# Worked Problems on a Lectin-Domain Surface: A Three-Helix Binder, Swap by Swap

## How the starting design sits

The target is C-type lectin domain family 4 member E-like, from Clupeocephala; the stretch used here may be one domain of the full protein.

Target sequence: MWRYFNHSLYHIGFQWGNWSQSRQYCREKSADLVIINSREEQEFVDSLSKGSFASFWIGLTDRDTEGVWKWVDGTALNTGYWDGGSPSNLNGNEDCVATDHNFYSLKSWNAVSCSNRLSLICEKRLF

The binder is a minibinder of 72 residues.

Starting design: SDDEVEEYLGADPDEMSREELEEAMRRMLRFLAKKPGISPQRLRPFRKYLEYGSIEDLRRGVRLLQAMVREQ

Every structure and every outcome below is computed, not measured, and the predicted effects on binding may be mistaken.

Helix 2 of the binder carries most of the interface. Near its start, Q41 hydrogen-bonds to the target's S55, through both its backbone and its side chain, and packs against S55, V112 and L118. R44 and K48 form salt bridges with the target's D83 and D100, and K48 also hydrogen-bonds to the backbone of D100 and H101. P45 and F46 lie against the target's F53, with P45 also touching A54 and D100. Y49 reaches the backbone of G51 and packs on G51, F53 and F103, while Y52 covers F103 and Y104. Just before the helix, S39 hydrogen-bonds to the target's N116. Helix 3 adds R60 and L64, both against F53.

In each problem, one or more swaps are made on the best design so far. Try to guess the effect before reading the prediction.

## The acidic pair D83 and D100, and the F53 surface

What happens when R44F and F46L are made together? In the starting design, R44 bridges to the target's D83 and D100, and F46 packs on the target's F53.

Prediction: the effect is strongly negative, and the starting design remains the best so far. The model finds no reliable placement for this candidate, so its new contacts cannot be read. A likely reason is that phenylalanine has no charge to offer two aspartates, though F46L may share the blame.

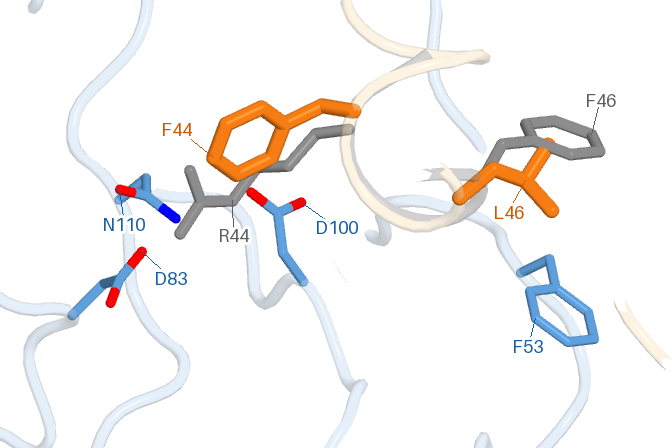
Close-up of R44F and F46L near the target's F53, D83, D100 and N110, with the old side chains gray, the new ones orange and the target's residues blue. Dashes in these pictures mark polar contacts in a single prediction; the discussion ignores those that don't recur across predictions.

Next, P45F and L64Y. P45, on helix 2, packs on the target's F53, A54 and D100; L64, on helix 3, meets F53 from the other helix. Can this surface take two larger aromatic side chains?

Prediction: a strongly negative effect, so neither swap is kept. The binding pose is no longer dependable. Both new side chains are bulkier than the old ones, and crowding around F53 is a plausible cause, but the pair does not show which swap matters more.

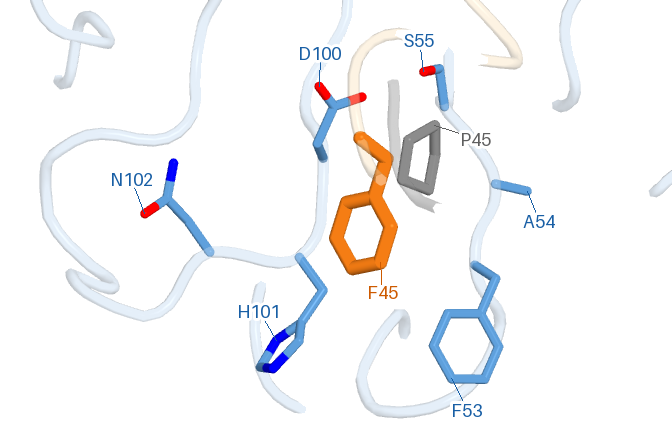
Close-up of P45F near the target's F53, A54, S55, D100, H101 and N102.

Now S39P with R60L. S39 sits in the loop before helix 2 and hydrogen-bonds to the target's N116. R60, on helix 3, packs on F53. Does the interface tolerate a proline at one place and a leucine at the other?

Prediction: the effect is negative, though not among the severe ones, and the starting design stays in place. P39 hardly meets N116, while L60 still packs on F53 and the binder's K48 gains contact with F103. The lost hydrogen bond is the likeliest cost, since proline's side chain has no polar group to replace it.

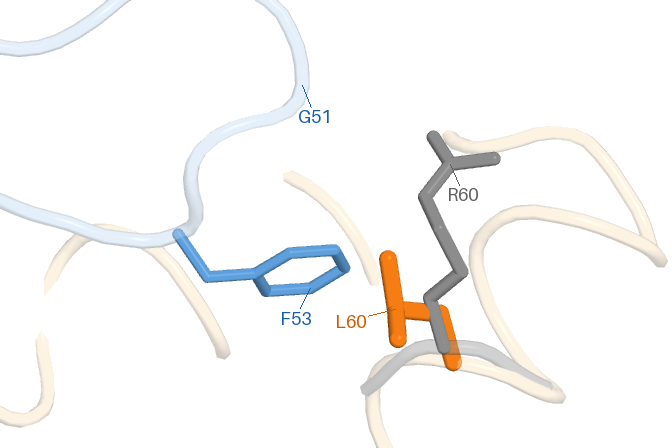
Close-up of R60L near the target's G51 and F53.

What if R44 becomes glutamate, as R44E, while R60G is made on helix 3? The old R44 bridges to D83 and D100, and the old R60 packs on F53.

Prediction: strongly negative, and both swaps are dropped. No trustworthy pose emerges. R44E puts a negative charge where the target already has two, so repulsion is a reasonable inference; R60G also removes a whole side chain from F53, and its share is unknown.

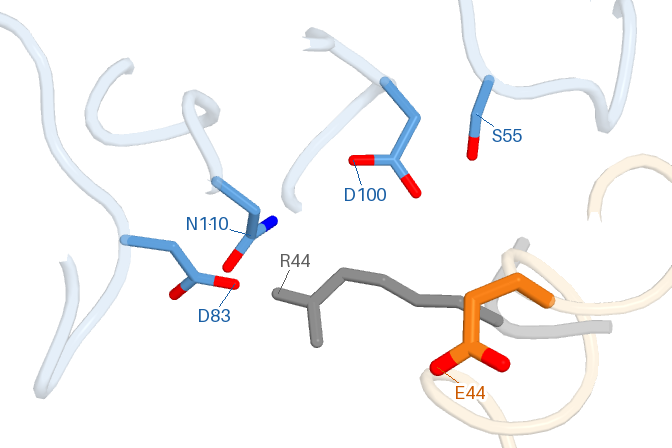
Close-up of R44E near the target's S55, D83, D100 and N110.

## K48 and Y49, facing D100, G51 and F103

Consider three swaps at once: K48H, Y49H and D57F. K48 bridges to the target's D83 and D100 and hydrogen-bonds to the backbone of D100 and H101. Y49 hydrogen-bonds to the backbone of G51 and packs on G51, F53 and F103. D57, on helix 3, only grazes F53.

Prediction: the effect is strongly negative, and the starting design still leads. The model cannot settle where this candidate sits. Histidine is shorter than lysine and usually carries little charge, so it probably serves the aspartates poorly, but three swaps made together cannot be ranked against each other.

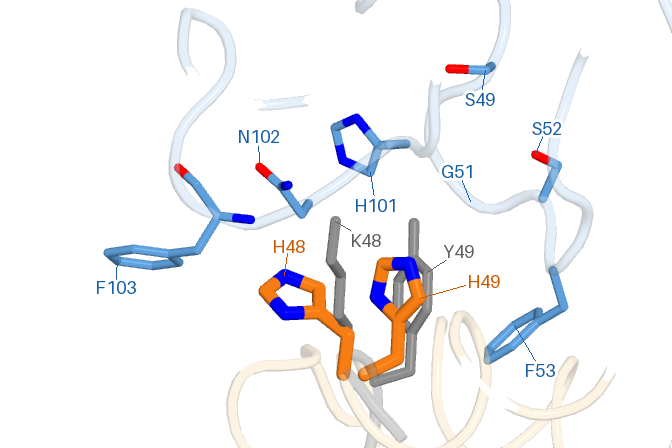
Close-up of K48H and Y49H near the target's S49, G51, S52, F53, H101, N102 and F103.

Suppose K48Y is paired with G61R. The lysine's salt bridges and backbone hydrogen bonds are as before, and G61, on helix 3, comes only lightly near F53. Can an aromatic residue stand in for the lysine?

Prediction: it appears not, as the effect is strongly negative and neither swap is carried forward. Once more the new contacts are too uncertain to describe. Tyrosine can hydrogen-bond but brings no positive charge for D83 and D100, which may be the main loss; the added G61R clouds the reading.

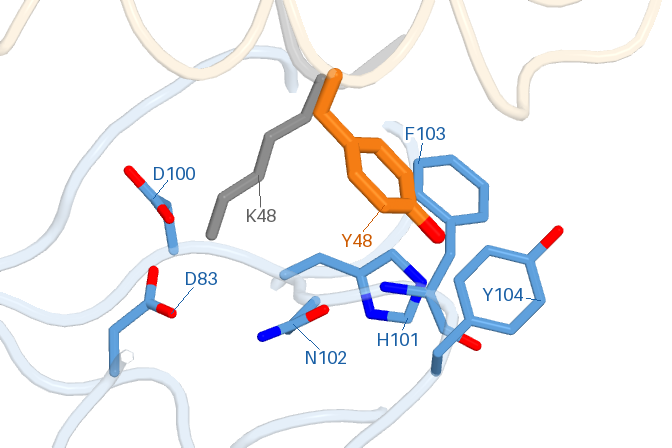
Close-up of K48Y, laid onto the earlier design's pose, near the target's D83, D100, H101, N102, F103 and Y104.

What do R44I and Y49F do together? R44 supplies a salt bridge to D83 and D100. Y49 supplies a hydrogen bond to the backbone of G51 as well as its packing.

Prediction: strongly negative again, leaving the starting design as the best so far. The placement is not dependable. Isoleucine cannot pair with the aspartates and phenylalanine lacks tyrosine's hydroxyl, so each swap plausibly gives up a polar contact.

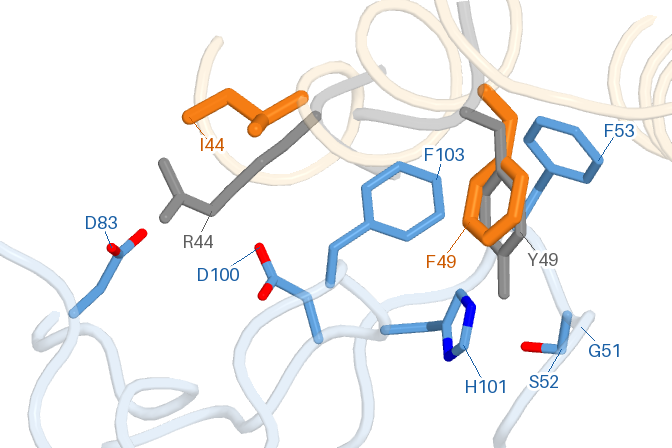
Close-up of Y49F and R44I near the target's G51, S52, F53, D83, D100, H101 and F103.

## The edge at W16, and back across F53

R42 lies on helix 2 and only skims the target's W16 and L118. What follows from R42L, made with F46W, where F46 packs on F53?

Prediction: essentially no effect, so the starting design is kept. Here the pose can be read. L42 packs on W16, W46 packs on F53 and adds a hydrogen bond to its backbone, and Q41 touches N116, while R44 loses its packing on D100. These gains and losses may simply offset each other.

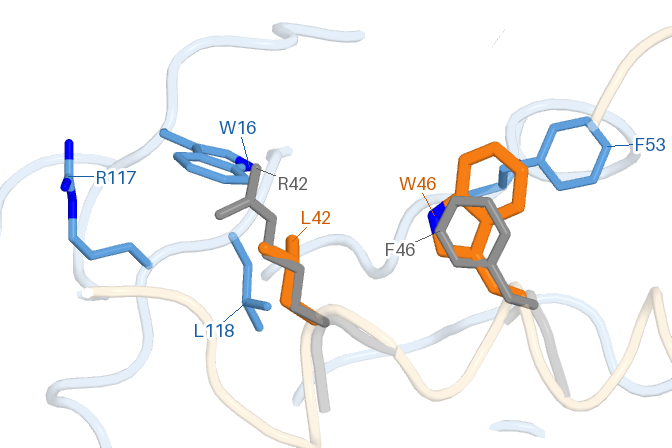
Close-up of R42L and F46W near the target's W16, F53, R117 and L118.

Now R42V, K48F and R60L. R42 skims W16 and L118, K48 holds its salt bridges and backbone hydrogen bonds near D100, and R60 packs on F53. All three new side chains are hydrophobic.

Prediction: the effect is strongly negative, and none of the three is kept. The model offers no firm pose. K48F removes the charge facing D83 and D100, which is a likely contributor, but this candidate cannot separate it from the other two.

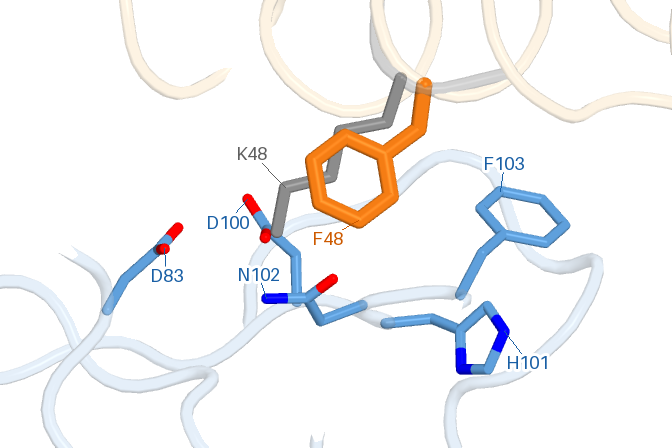
Close-up of K48F, laid onto the earlier design's pose, near the target's D83, D100, H101, N102 and F103.

What if the same edge receives smaller or more neutral side chains, as R42A and R60Q? The old R42 makes only slight contact with W16 and L118; the old R60 packs on F53.

Prediction: the effect is positive. Both swaps are carried forward, and this candidate becomes the best design so far. A42 packs on W16 and Q60 keeps its place on F53. S39 now packs on N116 and hydrogen-bonds to the backbone of R117, losing its bond to N116; P45 gains S55, while Q41 loses its side-chain hydrogen bond there. The contacts do not single out a cause, since L42 also packed on W16 without a gain.

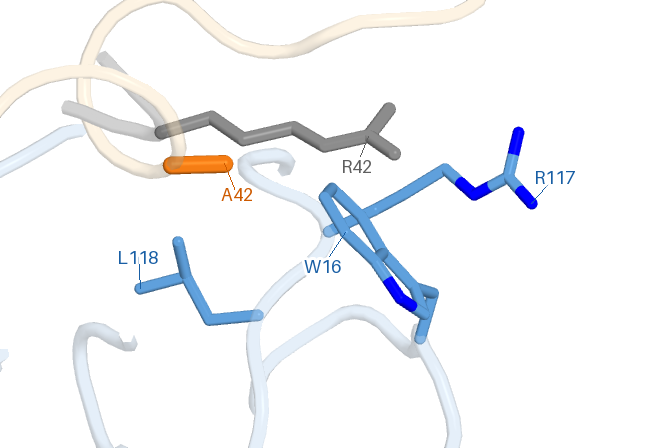
Close-up of R42A near the target's W16, R117 and L118.

## From the S39 loop to Y49

On this new best design, take P40I, K48Q and Y49N. P40 grazes the target's N116. K48 bridges to D100, hydrogen-bonds to the backbone of D100 and H101, and packs on F103. Y49 hydrogen-bonds to the backbone of G51 and packs on F53 and F103.

Prediction: strongly negative, so R42A and R60Q stay and these three swaps do not. No pose can be trusted. Glutamine is polar but uncharged, and asparagine has no aromatic ring, so losses at both 48 and 49 are plausible.

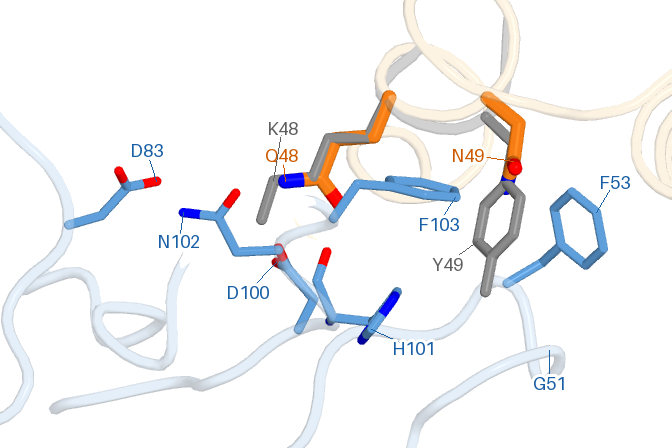
Close-up of K48Q and Y49N, laid onto the earlier design's pose, near the target's G51, F53, D83, D100, H101, N102 and F103.

How does the interface respond to S39N with Y49M? S39 packs on N116 and hydrogen-bonds to the backbone of R117. Y49 is as just described.

Prediction: a strongly negative effect, with the best design unchanged. The candidate's contacts cannot be assigned. Methionine is hydrophobic and flexible but has neither ring nor hydroxyl, a probable handicap beside G51 and F103; the effect of S39N remains untested on its own.

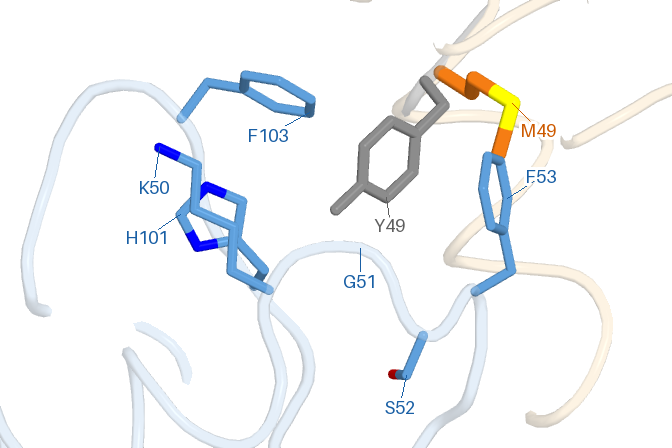
Close-up of Y49M, laid onto the earlier design's pose, near the target's K50, G51, S52, F53, H101 and F103.

## Helix 3 against W16

M68, on helix 3, packs on the target's W16. G37, in the loop before helix 2, only brushes R117, and E51, on helix 2, has no lasting contact with the target. What do G37D, E51R and M68F do together?

Prediction: positive, and all three swaps join the best design so far. F68 still packs on W16, D37 still only brushes R117, and R51 remains free of the target; S39 loses its hydrogen bond to the R117 backbone. An aromatic ring against W16 may help, though the contact list barely changes and the three swaps are not separated.

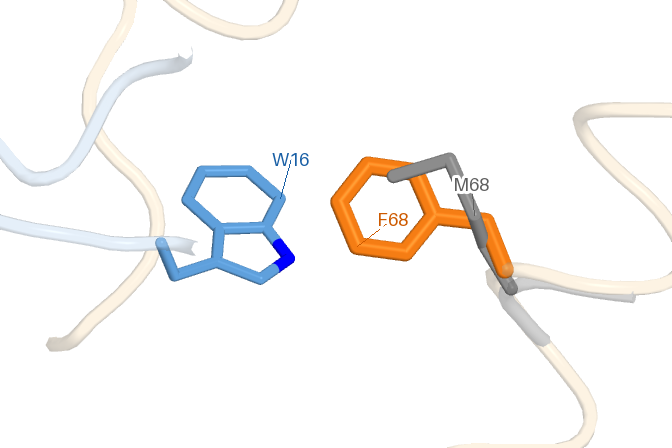
Close-up of M68F near the target's W16.

## Helix 2 again, from Q41 to Y52

K48R keeps a positive charge, and Y49F keeps an aromatic ring. K48 bridges to D100 and hydrogen-bonds to the backbone of D100 and H101; Y49 hydrogen-bonds to the backbone of G51 and packs on F53 and F103. Are these conservative swaps mild?

Prediction: no, the effect is strongly negative and neither is kept. The pose becomes unreliable. Since arginine retains the charge, the missing tyrosine hydroxyl is a natural suspect, but arginine's different size and shape could matter too.

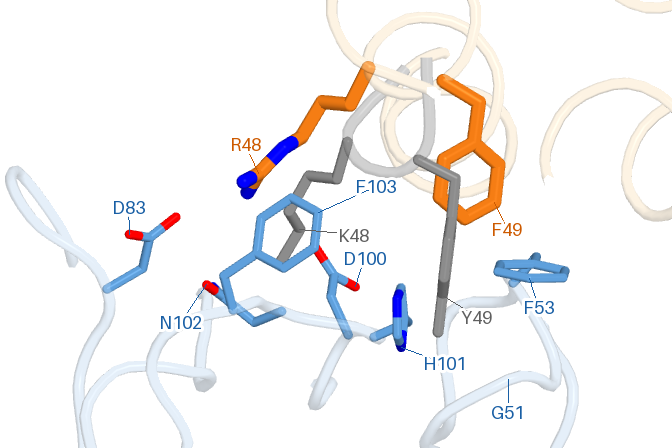
Close-up of Y49F and K48R near the target's G51, F53, D83, D100, H101, N102 and F103.

What if two neighboring tyrosines shrink, as Y49T and Y52L? Y49 makes the contacts above, and Y52 packs on F103 and Y104.

Prediction: strongly negative, so both tyrosines stay. No dependable contacts can be reported. Threonine keeps a hydroxyl but not the ring, and leucine keeps only hydrophobic character, so lost aromatic surface is a fair inference for the pair.

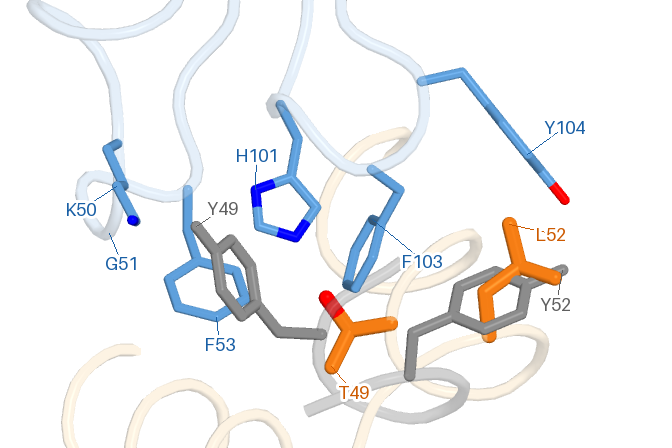
Close-up of Y49T and Y52L near the target's K50, G51, F53, H101, F103 and Y104.

Q41 hydrogen-bonds to S55 through both backbone and side chain, reaches D100 with another hydrogen bond, and packs on S55, A98, V112 and L118. What happens when Q41H is made with Y49F?

Prediction: the effect is strongly negative, and the best design stands. The model again lacks a convincing pose. Histidine is polar but differs in shape from glutamine, so it may not fill the same role; Y49F also costs a hydroxyl, and the two effects cannot be divided.

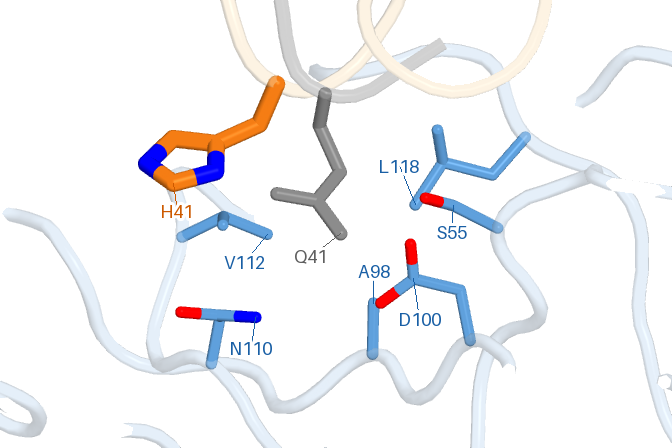
Close-up of Q41H near the target's S55, A98, D100, N110, V112 and L118.

## The ends of helices 2 and 3

Last in this set of positions are P40D, at the start of helix 2, and E71A, near the end of helix 3. In the best design so far, neither P40 nor E71 holds a lasting contact with the target. Can swaps away from the interface matter?

Prediction: the effect is positive, and both swaps are kept. D40 and A71 make no steady contact either, so the contacts do not explain the gain. An influence on the binder itself is possible, but nothing here shows it.

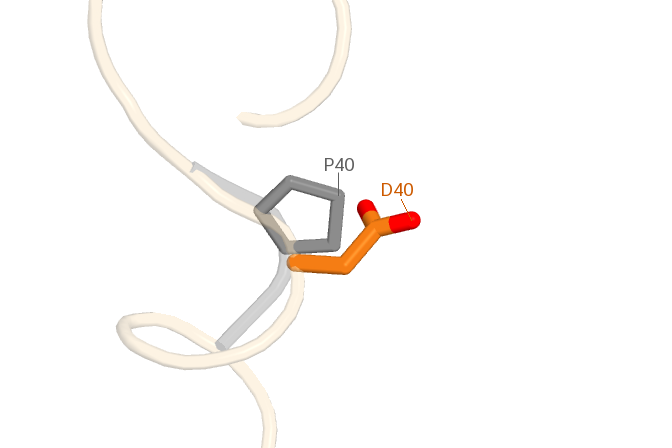
Close-up of P40D, with no target residue close enough to be drawn.

## The finished design

This last candidate is the best overall. It carries G37D, P40D, R42A, E51R, R60Q, M68F and E71A, and its predicted effect relative to the starting design is strongly positive, with a confidently modelled interface.

Final design: SDDEVEEYLGADPDEMSREELEEAMRRMLRFLAKKPDISDQALRPFRKYLRYGSIEDLRQGVRLLQAFVRAQ

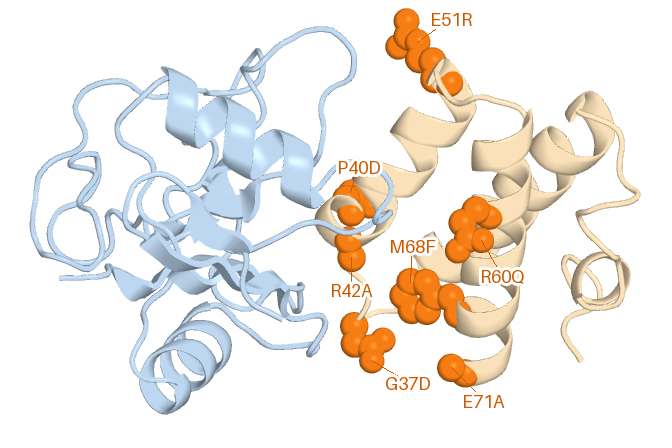
The whole final complex, with the target pale blue, the binder pale orange, and the side chains that differ from the start shown as orange spheres.

## What this target wants from a binder

The predictions favor keeping the core of helix 2 and adjusting its surroundings. Facing the target's D83 and D100, position 44 seems to want arginine: phenylalanine, glutamate and isoleucine all appear in strongly negative candidates. Position 48 seems to want lysine in particular, as histidine, tyrosine, phenylalanine, glutamine and even arginine fare no better. All of these swaps came with partners, so the size of each one's effect is uncertain.

Beside G51, F53 and F103, position 49 favors tyrosine, which offers a ring and a hydroxyl together. Phenylalanine, histidine, asparagine, methionine and threonine each sit in strongly negative candidates, again never alone. Q41 and Y52 are best left in place on thinner evidence, one paired test each.

Around F53, the modest P45 and L64 look safer than bulkier aromatics, also from one joint test. Position 46 accepts tryptophan without a predicted penalty, while leucine there was tried only beside a swap of R44. Position 60 works as glutamine in the final design. At the W16 edge, a small alanine at 42 and an aromatic phenylalanine at 68 both belong to improved candidates, without proof that either is the cause.

At position 39, serine is the safest choice, since proline and asparagine both appear in negative candidates. What to avoid, then, is removing or reversing positive charge near D83 and D100, stripping the ring or hydroxyl from Y49, and assuming that a similar side chain will do. Positions off the interface, such as 40, 51 and 71, remain open to change, but their gains came in groups and should be tested singly.